# Reshaping a nanobody against a mycobacterial TPM domain

The target is a TPM domain-containing protein from Mycobacterium, possibly just one domain of it. Its binding site spans β-strands and neighbouring helices and loops.

Target: MLSPDERREVERALAALRDGRGIRLWVVYVKDFGGLKPFRWAEDTMRANGFGETDAILAVATEDRTFSFRVPGAAINGTGIDVETIRRDGIGPAVARREWPRAAIAAARGLNMTPG

Starting nanobody: QVQLQESGGGLVQAGGSLRLSCTYSGQISNSNIMGWFRQAPGKERETVATINIRSGSTQYADAVKGRFTISRDNAKDTVYLEMNSLKPEDTAVYYCASLIGLVVGGSLWNWGQGTQVTVSS

Here is the predicted structure of the unmutated complex.
Amino acid sequence: MLSPDERREVERALAALRDGRGIRLWVVYVKDFGGLKPFRWAEDTMRANGFGETDAILAVATEDRTFSFRVPGAAINGTGIDVETIRRDGIGPAVARREWPRAAIAAARGLNMTPG
Amino acid sequence: QVQLQESGGGLVQAGGSLRLSCTYSGQISNSNIMGWFRQAPGKERETVATINIRSGSTQYADAVKGRFTISRDNAKDTVYLEMNSLKPEDTAVYYCASLIGLVVGGSLWNWGQGTQVTVSS
């Protein structure tokens, strides 16, 4: 799944995001979403684990190569960050190619960008 | 998707014992980690014990070491928490949990509904 070096690289990107924007991004890899649509699985998981308004999730189903990237509006309000662009240009291509650490890094760095 | 059902909670006097059971059904995550957590009134939920249901490896919170034992019976899809030498501070709702896959940035869990354990002095 992730090598130790890959895990550390992802962890650094998550830490930089938290330090830069106060967003805690949770990156989850599962085999599949158990028959649920990706957004439903992600929202159920966020609720069950008490996610607050600065908690975001990237959930990836590695066998299905599907994902859900859920970012609370409050976490990025006024920043100009376009979450759909991050999904389309960063996360989606990485997931399609089974590049699991790259998907996480794209999510974290996308949220930590300064548009403009 | 996993379903978790706890049982075995109740009222017991200090120094007493209880055995909690958690029967699971559905697909357990690739992590194979299950655990018991507890939440006392006005406090955050805390880890009590975890077990890798494949390897049998266990871990315990310092507050329960030597008093509590987590175990498994894979033939019955059940995880147990044997609680001995119970103290009033062990009073809490106890939750069975299953670790969700590989998580970076922390741990996320599927939770059971909880079972109340009350230890009277």

Numbering is sequential along each chain, and residues are the binder's unless marked as the target's. All structures and binding outcomes here are computed, not measured.

Initially, the CDR3 loop dominates. Leu102 and Val104 form backbone hydrogen bonds with target Tyr29 and Val27, while Ile100, Val103 and Leu108 add hydrophobic packing. Each design modifies the template, the best sequence so far.

## Leu108Ile

Does switching to leucine's isomer matter?

Prediction: The modelled interface deteriorates. Ile108 still meets target Trp26, Asn49 and Phe51, so the contacts do not explain the loss. Perhaps branching nearer the backbone fits less well.

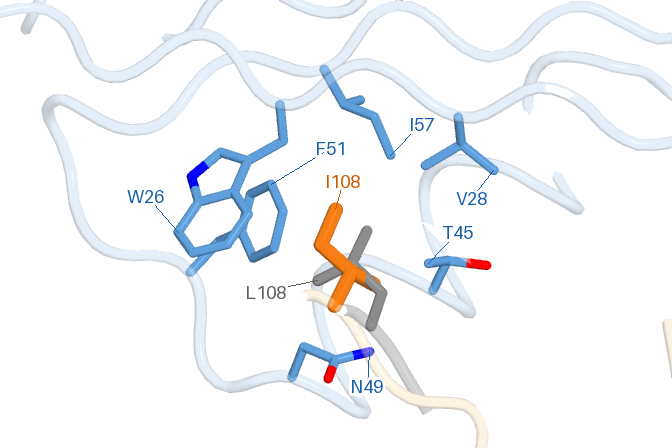
Leu108Ile near target Trp26 and Phe51, with the old side chain gray, the new orange and target residues blue. Dashes in these pictures mark polar contacts in a single prediction; the description keeps to bonds found in a majority of the models.

## Ile100Ala, Val103Tyr, Gly106His

What if one CDR3 residue shrinks while two grow?

Prediction: Predicted binding is far weaker, with no reliable placement. In the template, Ile100 rests against target Trp41 and Val103 against target Val28. Alanine may surrender packing, while the rings may crowd the strand.

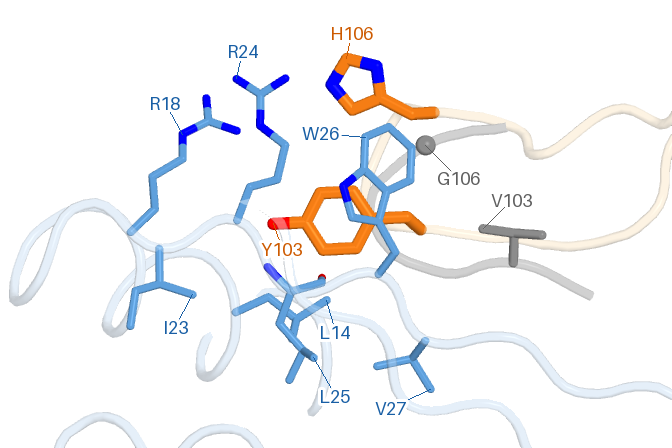
Val103Tyr and Gly106His overlaid on the template pose, near target Arg24 and Trp26.

## Ile100Thr, Gly101Ser, Val104Pro

How do two hydroxyls and a proline fare?

Prediction: They are predicted to impair binding severely, leaving the pose uncertain. Proline lacks an amide hydrogen, probably disrupting the pairing with target Val27, and threonine offers target Trp41 less hydrophobic surface.

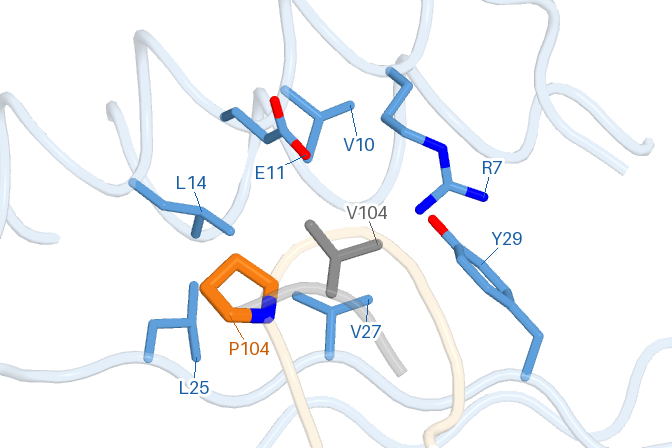
Val104Pro beside target Val10, Leu14 and Val27.

## Gln27Arg, Val104Pro, Ser107Gln

And the same proline in different company?

Prediction: This design comes out far behind in the prediction, without a settled pose. Backbone pairing may suffer again, and arginine could repel target Lys31, which Gln27 only grazes.

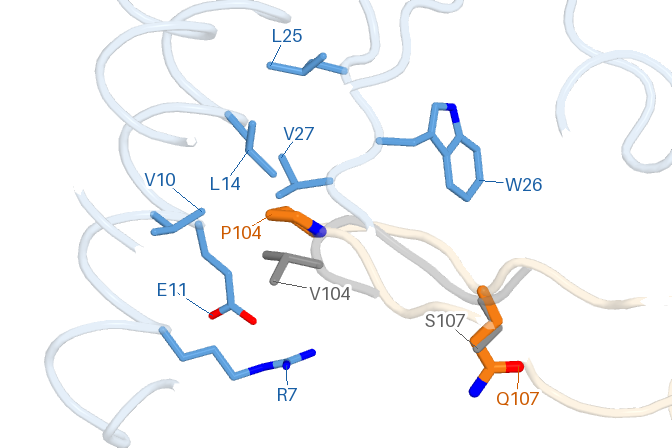
Val104Pro and Ser107Gln overlaid on the template pose, near target Trp26 and Val27.

## Gln27Leu, Leu102Ile, Val103Ile

What do three aliphatic replacements do?

Prediction: The modelled interface deteriorates sharply, and no dependable pose emerges. Leu102 originally nestles against target Met1, Leu2 and Tyr29. Altered shapes here or at 103 may spoil the fit, though no replacement is isolated.

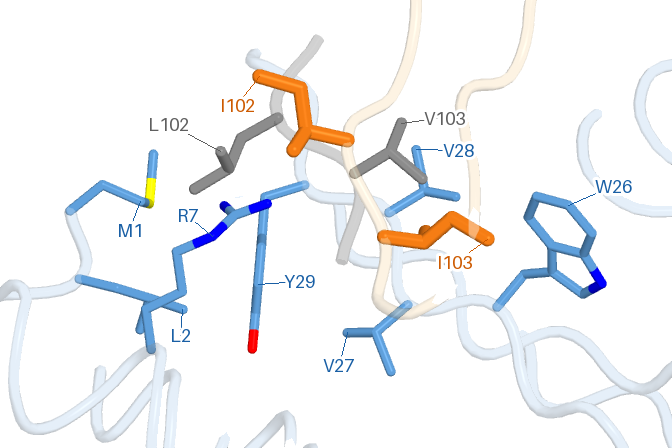
Leu102Ile and Val103Ile overlaid on the template pose, near target Val28 and Tyr29.

## Ile28Arg, Asn30Tyr, Leu102Phe

What follows from adding a charge and two rings?

Prediction: Together they are predicted to improve binding, and this becomes the template. Two previously unengaged CDR1 positions join the interface. Arg28 forms a salt bridge with target Asp32 and a backbone hydrogen bond with target Lys31. Tyr30 lies against target Met1, Tyr29, Val30 and Lys31 and hydrogen-bonds to target Thr62, a setting that plausibly suits a hydroxyl-bearing ring. Phe102 retains leucine's contacts.

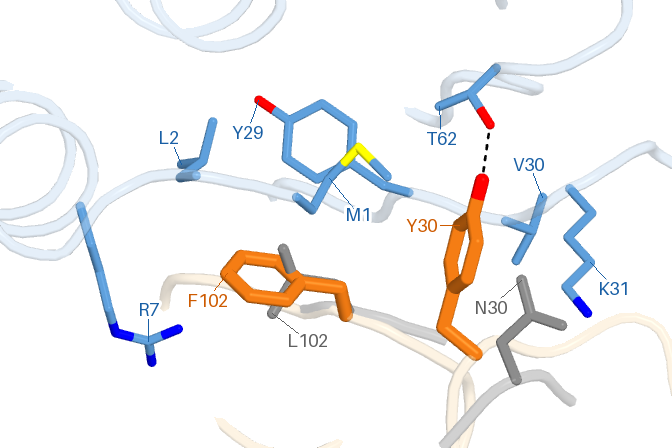
Leu102Phe and Asn30Tyr among target Met1, Tyr29 and Thr62.

## Arg28Asp

What happens when this CDR1 charge reverses?

Prediction: Predicted binding is weaker. The salt bridge and backbone bond disappear, and Tyr30 loses its hold on target Met1, Lys31 and Thr62. Repulsion from target Asp32 may displace the loop.

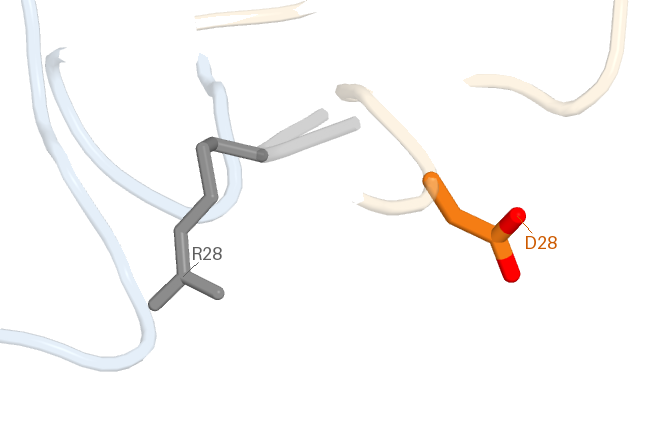
Arg28Asp, with the template overlaid on the new pose.

## Leu108His

How does histidine fare at 108?

Prediction: It is predicted to weaken binding greatly, with no trustworthy placement. Leucine sits against target Trp26 and Phe51, and a polar imidazole probably suits that hydrophobic patch poorly.

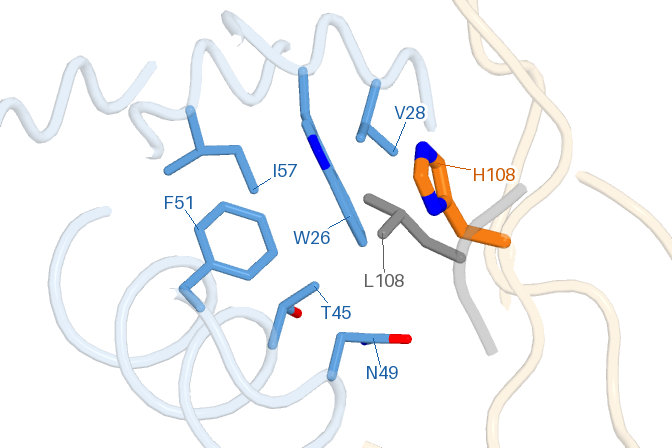
Leu108His near target Trp26, Asn49 and Phe51.

## Phe102Pro, Val104Pro, Gly106Ser

What does stiffening CDR3 do?

Prediction: The design comes out behind in the prediction. Pro102 disengages, and the backbone bonds to target Tyr29 and Val27 vanish. Pro104 still touches target Val10, Glu11 and Leu14, and Ser106 meets target Trp26, but this packing apparently cannot compensate.

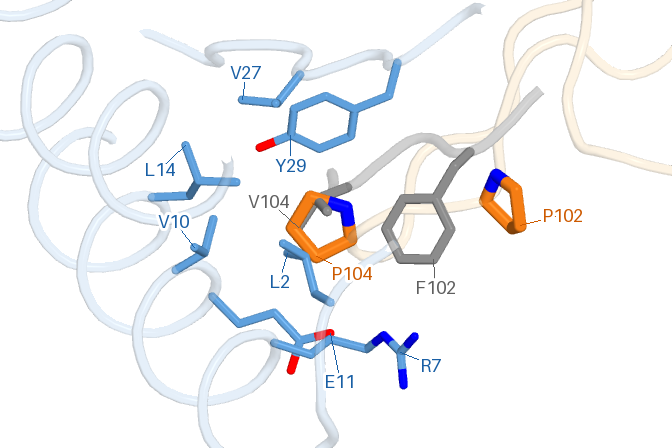
Val104Pro and Phe102Pro near target Val27 and Tyr29.

## Gly105Asn, Ser107Trp, Leu108Phe

What about more bulk late in CDR3?

Prediction: Predicted binding is much weaker, and the pose is unresolved. Gly105 and Ser107 only brush target Trp26 in the template. Larger residues may distort the loop, or phenylalanine may overfill leucine's niche.

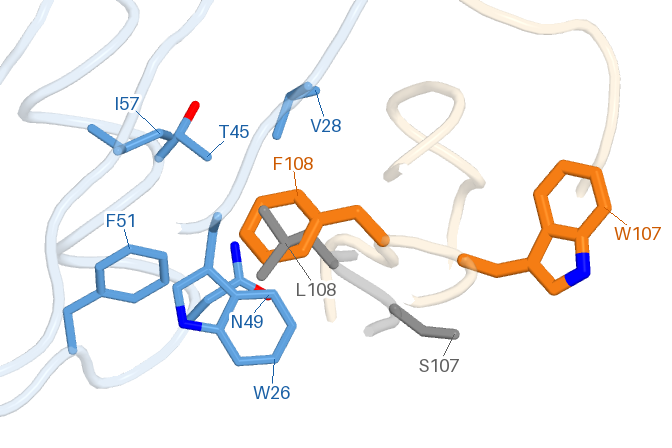
Leu108Phe and Ser107Trp near target Trp26 and Phe51.

## Arg28Lys, Val104Asn, Leu108Tyr

Suppose CDR1 keeps its charge while CDR3 gains polarity?

Prediction: The combination is predicted to impair binding heavily, leaving no credible pose. Asparagine probably matches target Val10 and Leu14 less well than valine does, although the other replacements may contribute.

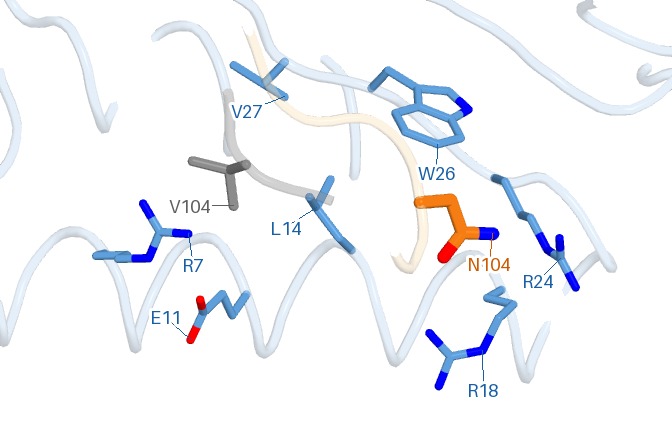
Val104Asn overlaid on the template pose, near target Leu14 and Val27.

## Tyr30Leu, Phe102Thr, Leu108His

What if two rings go and histidine returns?

Prediction: The modelled interface deteriorates drastically, with placement uncertain. Both rings normally contact target Met1 and Tyr29, but Leu108His alone causes a large setback, so the cost of removing them is unclear.

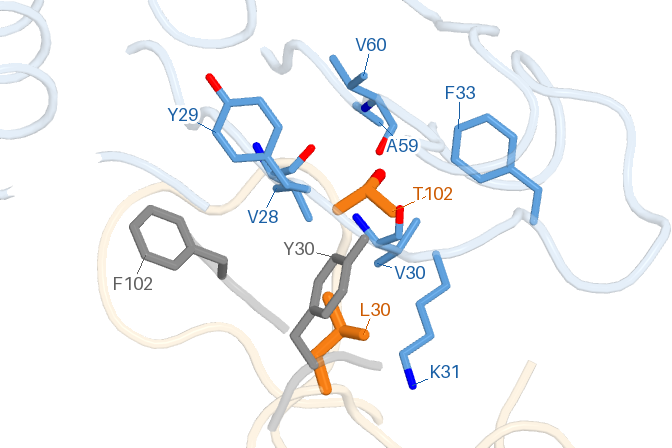
Tyr30Leu and Phe102Thr overlaid on the template pose, near target Tyr29 and Lys31.

## Asn52Asp, Ser55Asp, Gly105Ser

How do two CDR2 acids and a CDR3 serine fare?

Prediction: The modelled interface improves, and all three enter the template. Where glycine merely skims the surface, Ser105 makes a backbone hydrogen bond to target Arg24. Val104 gains one to target Arg7. Serine may steady the loop, but the aspartates, despite lacking steady contacts, may contribute too.

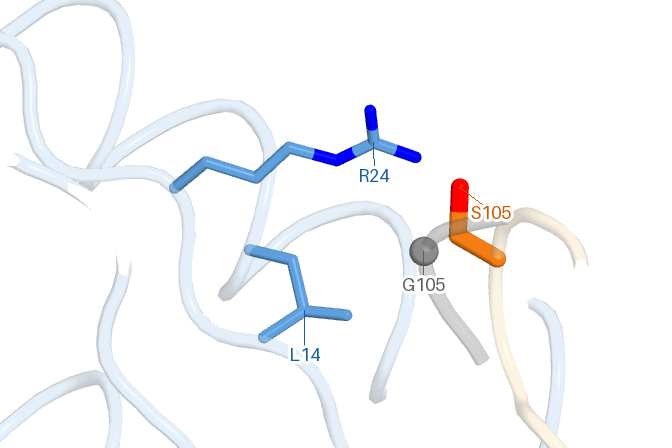
Gly105Ser beside target Leu14 and Arg24.

## Tyr30Gly, Ser107Arg, Leu108Trp

What if bulk moves from CDR1 to CDR3?

Prediction: This comes out far behind in the prediction. The pose shifts, Gly30 forfeits tyrosine's packing and hydrogen bond, and Arg107 finds no stable partner. Trp108 trades target Trp26 and Phe51 for target Val28 and Thr45, suggesting it cannot fit where leucine does.

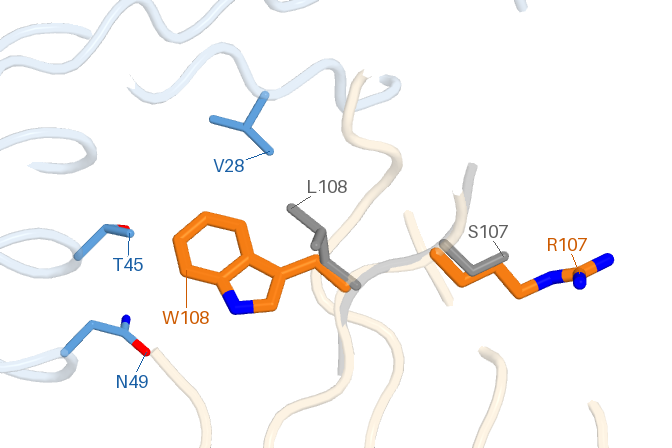
Leu108Trp and Ser107Arg near target Val28 and Thr45, with the template overlaid on the new pose.

## Trp109Thr

Does side-chain size matter at the end of CDR3?

Prediction: Threonine is predicted to weaken binding. The backbone bond to target Asn49 survives, but Ser105 loses its bond to target Arg24. Tryptophan may therefore support the loop's shape.

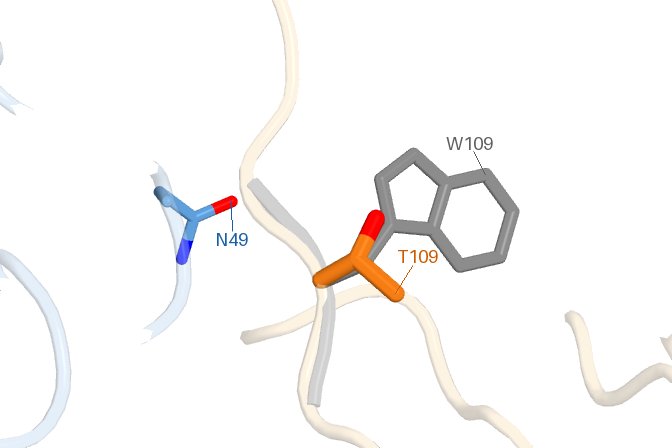
Trp109Thr beside target Asn49.

## Leu99Glu

What does an acid early in CDR3 do?

Prediction: Predicted binding is far stronger, making this the template. Neither leucine nor glutamate steadily touches the target, so the effect seems indirect. Ser29 now settles against target Val30 and Lys31, hydrogen-bonding to the latter's backbone, while Arg28 loses its salt bridge. The contacts do not reveal why CDR1 adjusts.

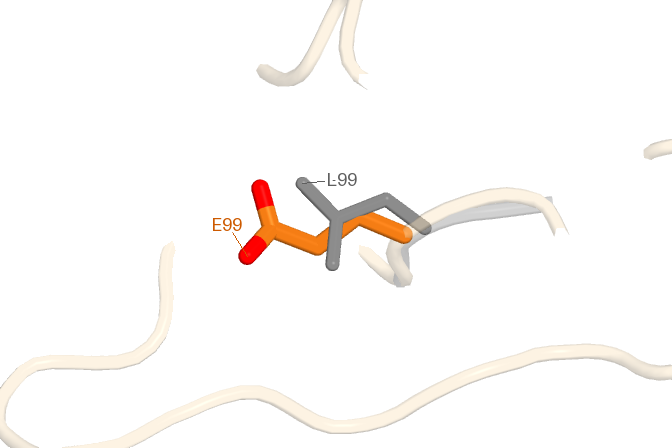
Leu99Glu, with no target residue near enough to draw.

## Gly101Asp, Phe102Ile, Gly106Ile

What comes of replacing two glycines and a ring?

Prediction: The modelled interface deteriorates markedly. In a shifted pose, Ile102 meets target Trp26 and Val28 instead of pairing with target Tyr29. Asp101 makes only glancing contact, and Ile106 leans on target Trp26. Arg28 regains its salt bridge, but Ser29 loses its contacts. The loop may need its glycines, its ring, or both.

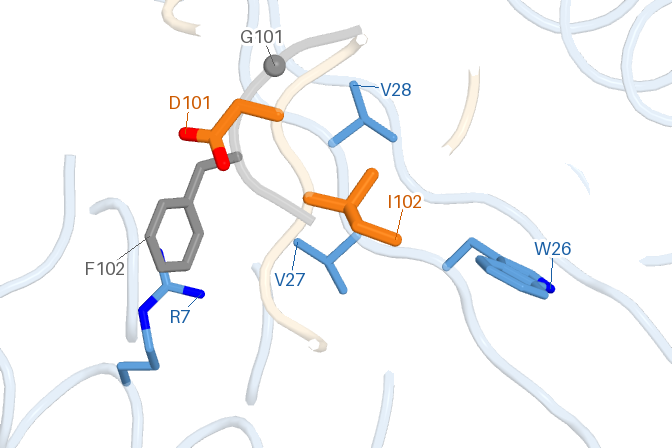
Phe102Ile and Gly101Asp near target Arg7 and Trp26, with the template overlaid on the new pose.

## Tyr30Ser, Phe102Val, Val104Pro

How do smaller side chains combine with proline?

Prediction: They are predicted to weaken binding substantially. Ser30 and Ser29 disengage, Val102 moves to target Trp26, and Pro104 touches target Glu11. Val103 takes over the backbone bond to target Val27, suggesting that the pairing slips by one residue.

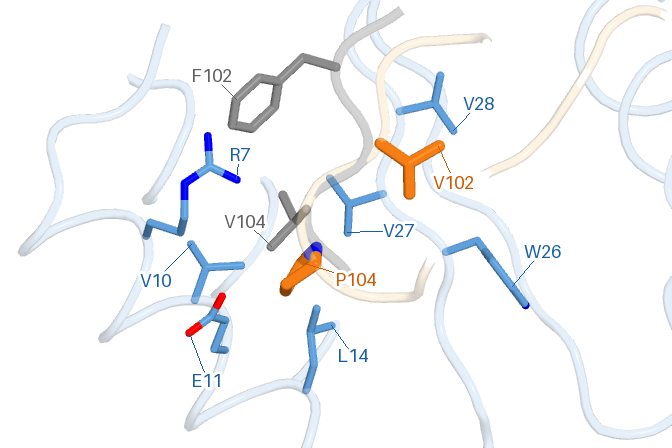
Val104Pro and Phe102Val near target Glu11, Trp26 and Val27.

## What does this target want?

The best design carries Ile28Arg, Asn30Tyr, Asn52Asp, Ser55Asp, Leu99Glu, Leu102Phe and Gly105Ser, and its predicted binding is far stronger than the starting nanobody's.

Final nanobody: QVQLQESGGGLVQAGGSLRLSCTYSGQRSYSNIMGWFRQAPGKERETVATIDIRDGSTQYADAVKGRFTISRDNAKDTVYLEMNSLKPEDTAVYYCASEIGFVVSGSLWNWGQGTQVTVSS

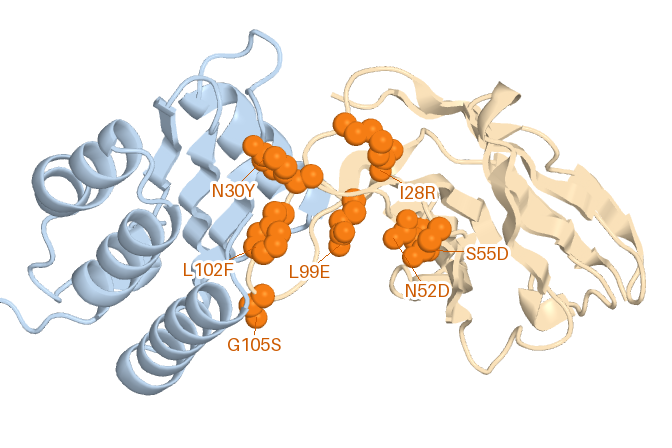
The final complex, with the target pale blue, the binder pale orange and replaced side chains as orange spheres.

The predictions favor a CDR3 whose backbone pairs with target Tyr29 and Val27, supported by hydrophobic Ile100, Phe102, Val103 and Val104. Leucine appears to suit position 108, against target Trp26 and Phe51. In CDR1, they favor a small polar residue at 29 and a hydrogen-bonding aromatic at 30, while the Arg28 salt bridge appears dispensable. The side chains of Glu99 and Trp109 seem to help indirectly.

They disfavor aspartate at 28, isoleucine or histidine at 108, and threonine at 109. Proline at 104, β-branched residues at 102, large aromatics at 108 and loss of the ring at 30 also look best avoided, although that evidence comes only from combined replacements.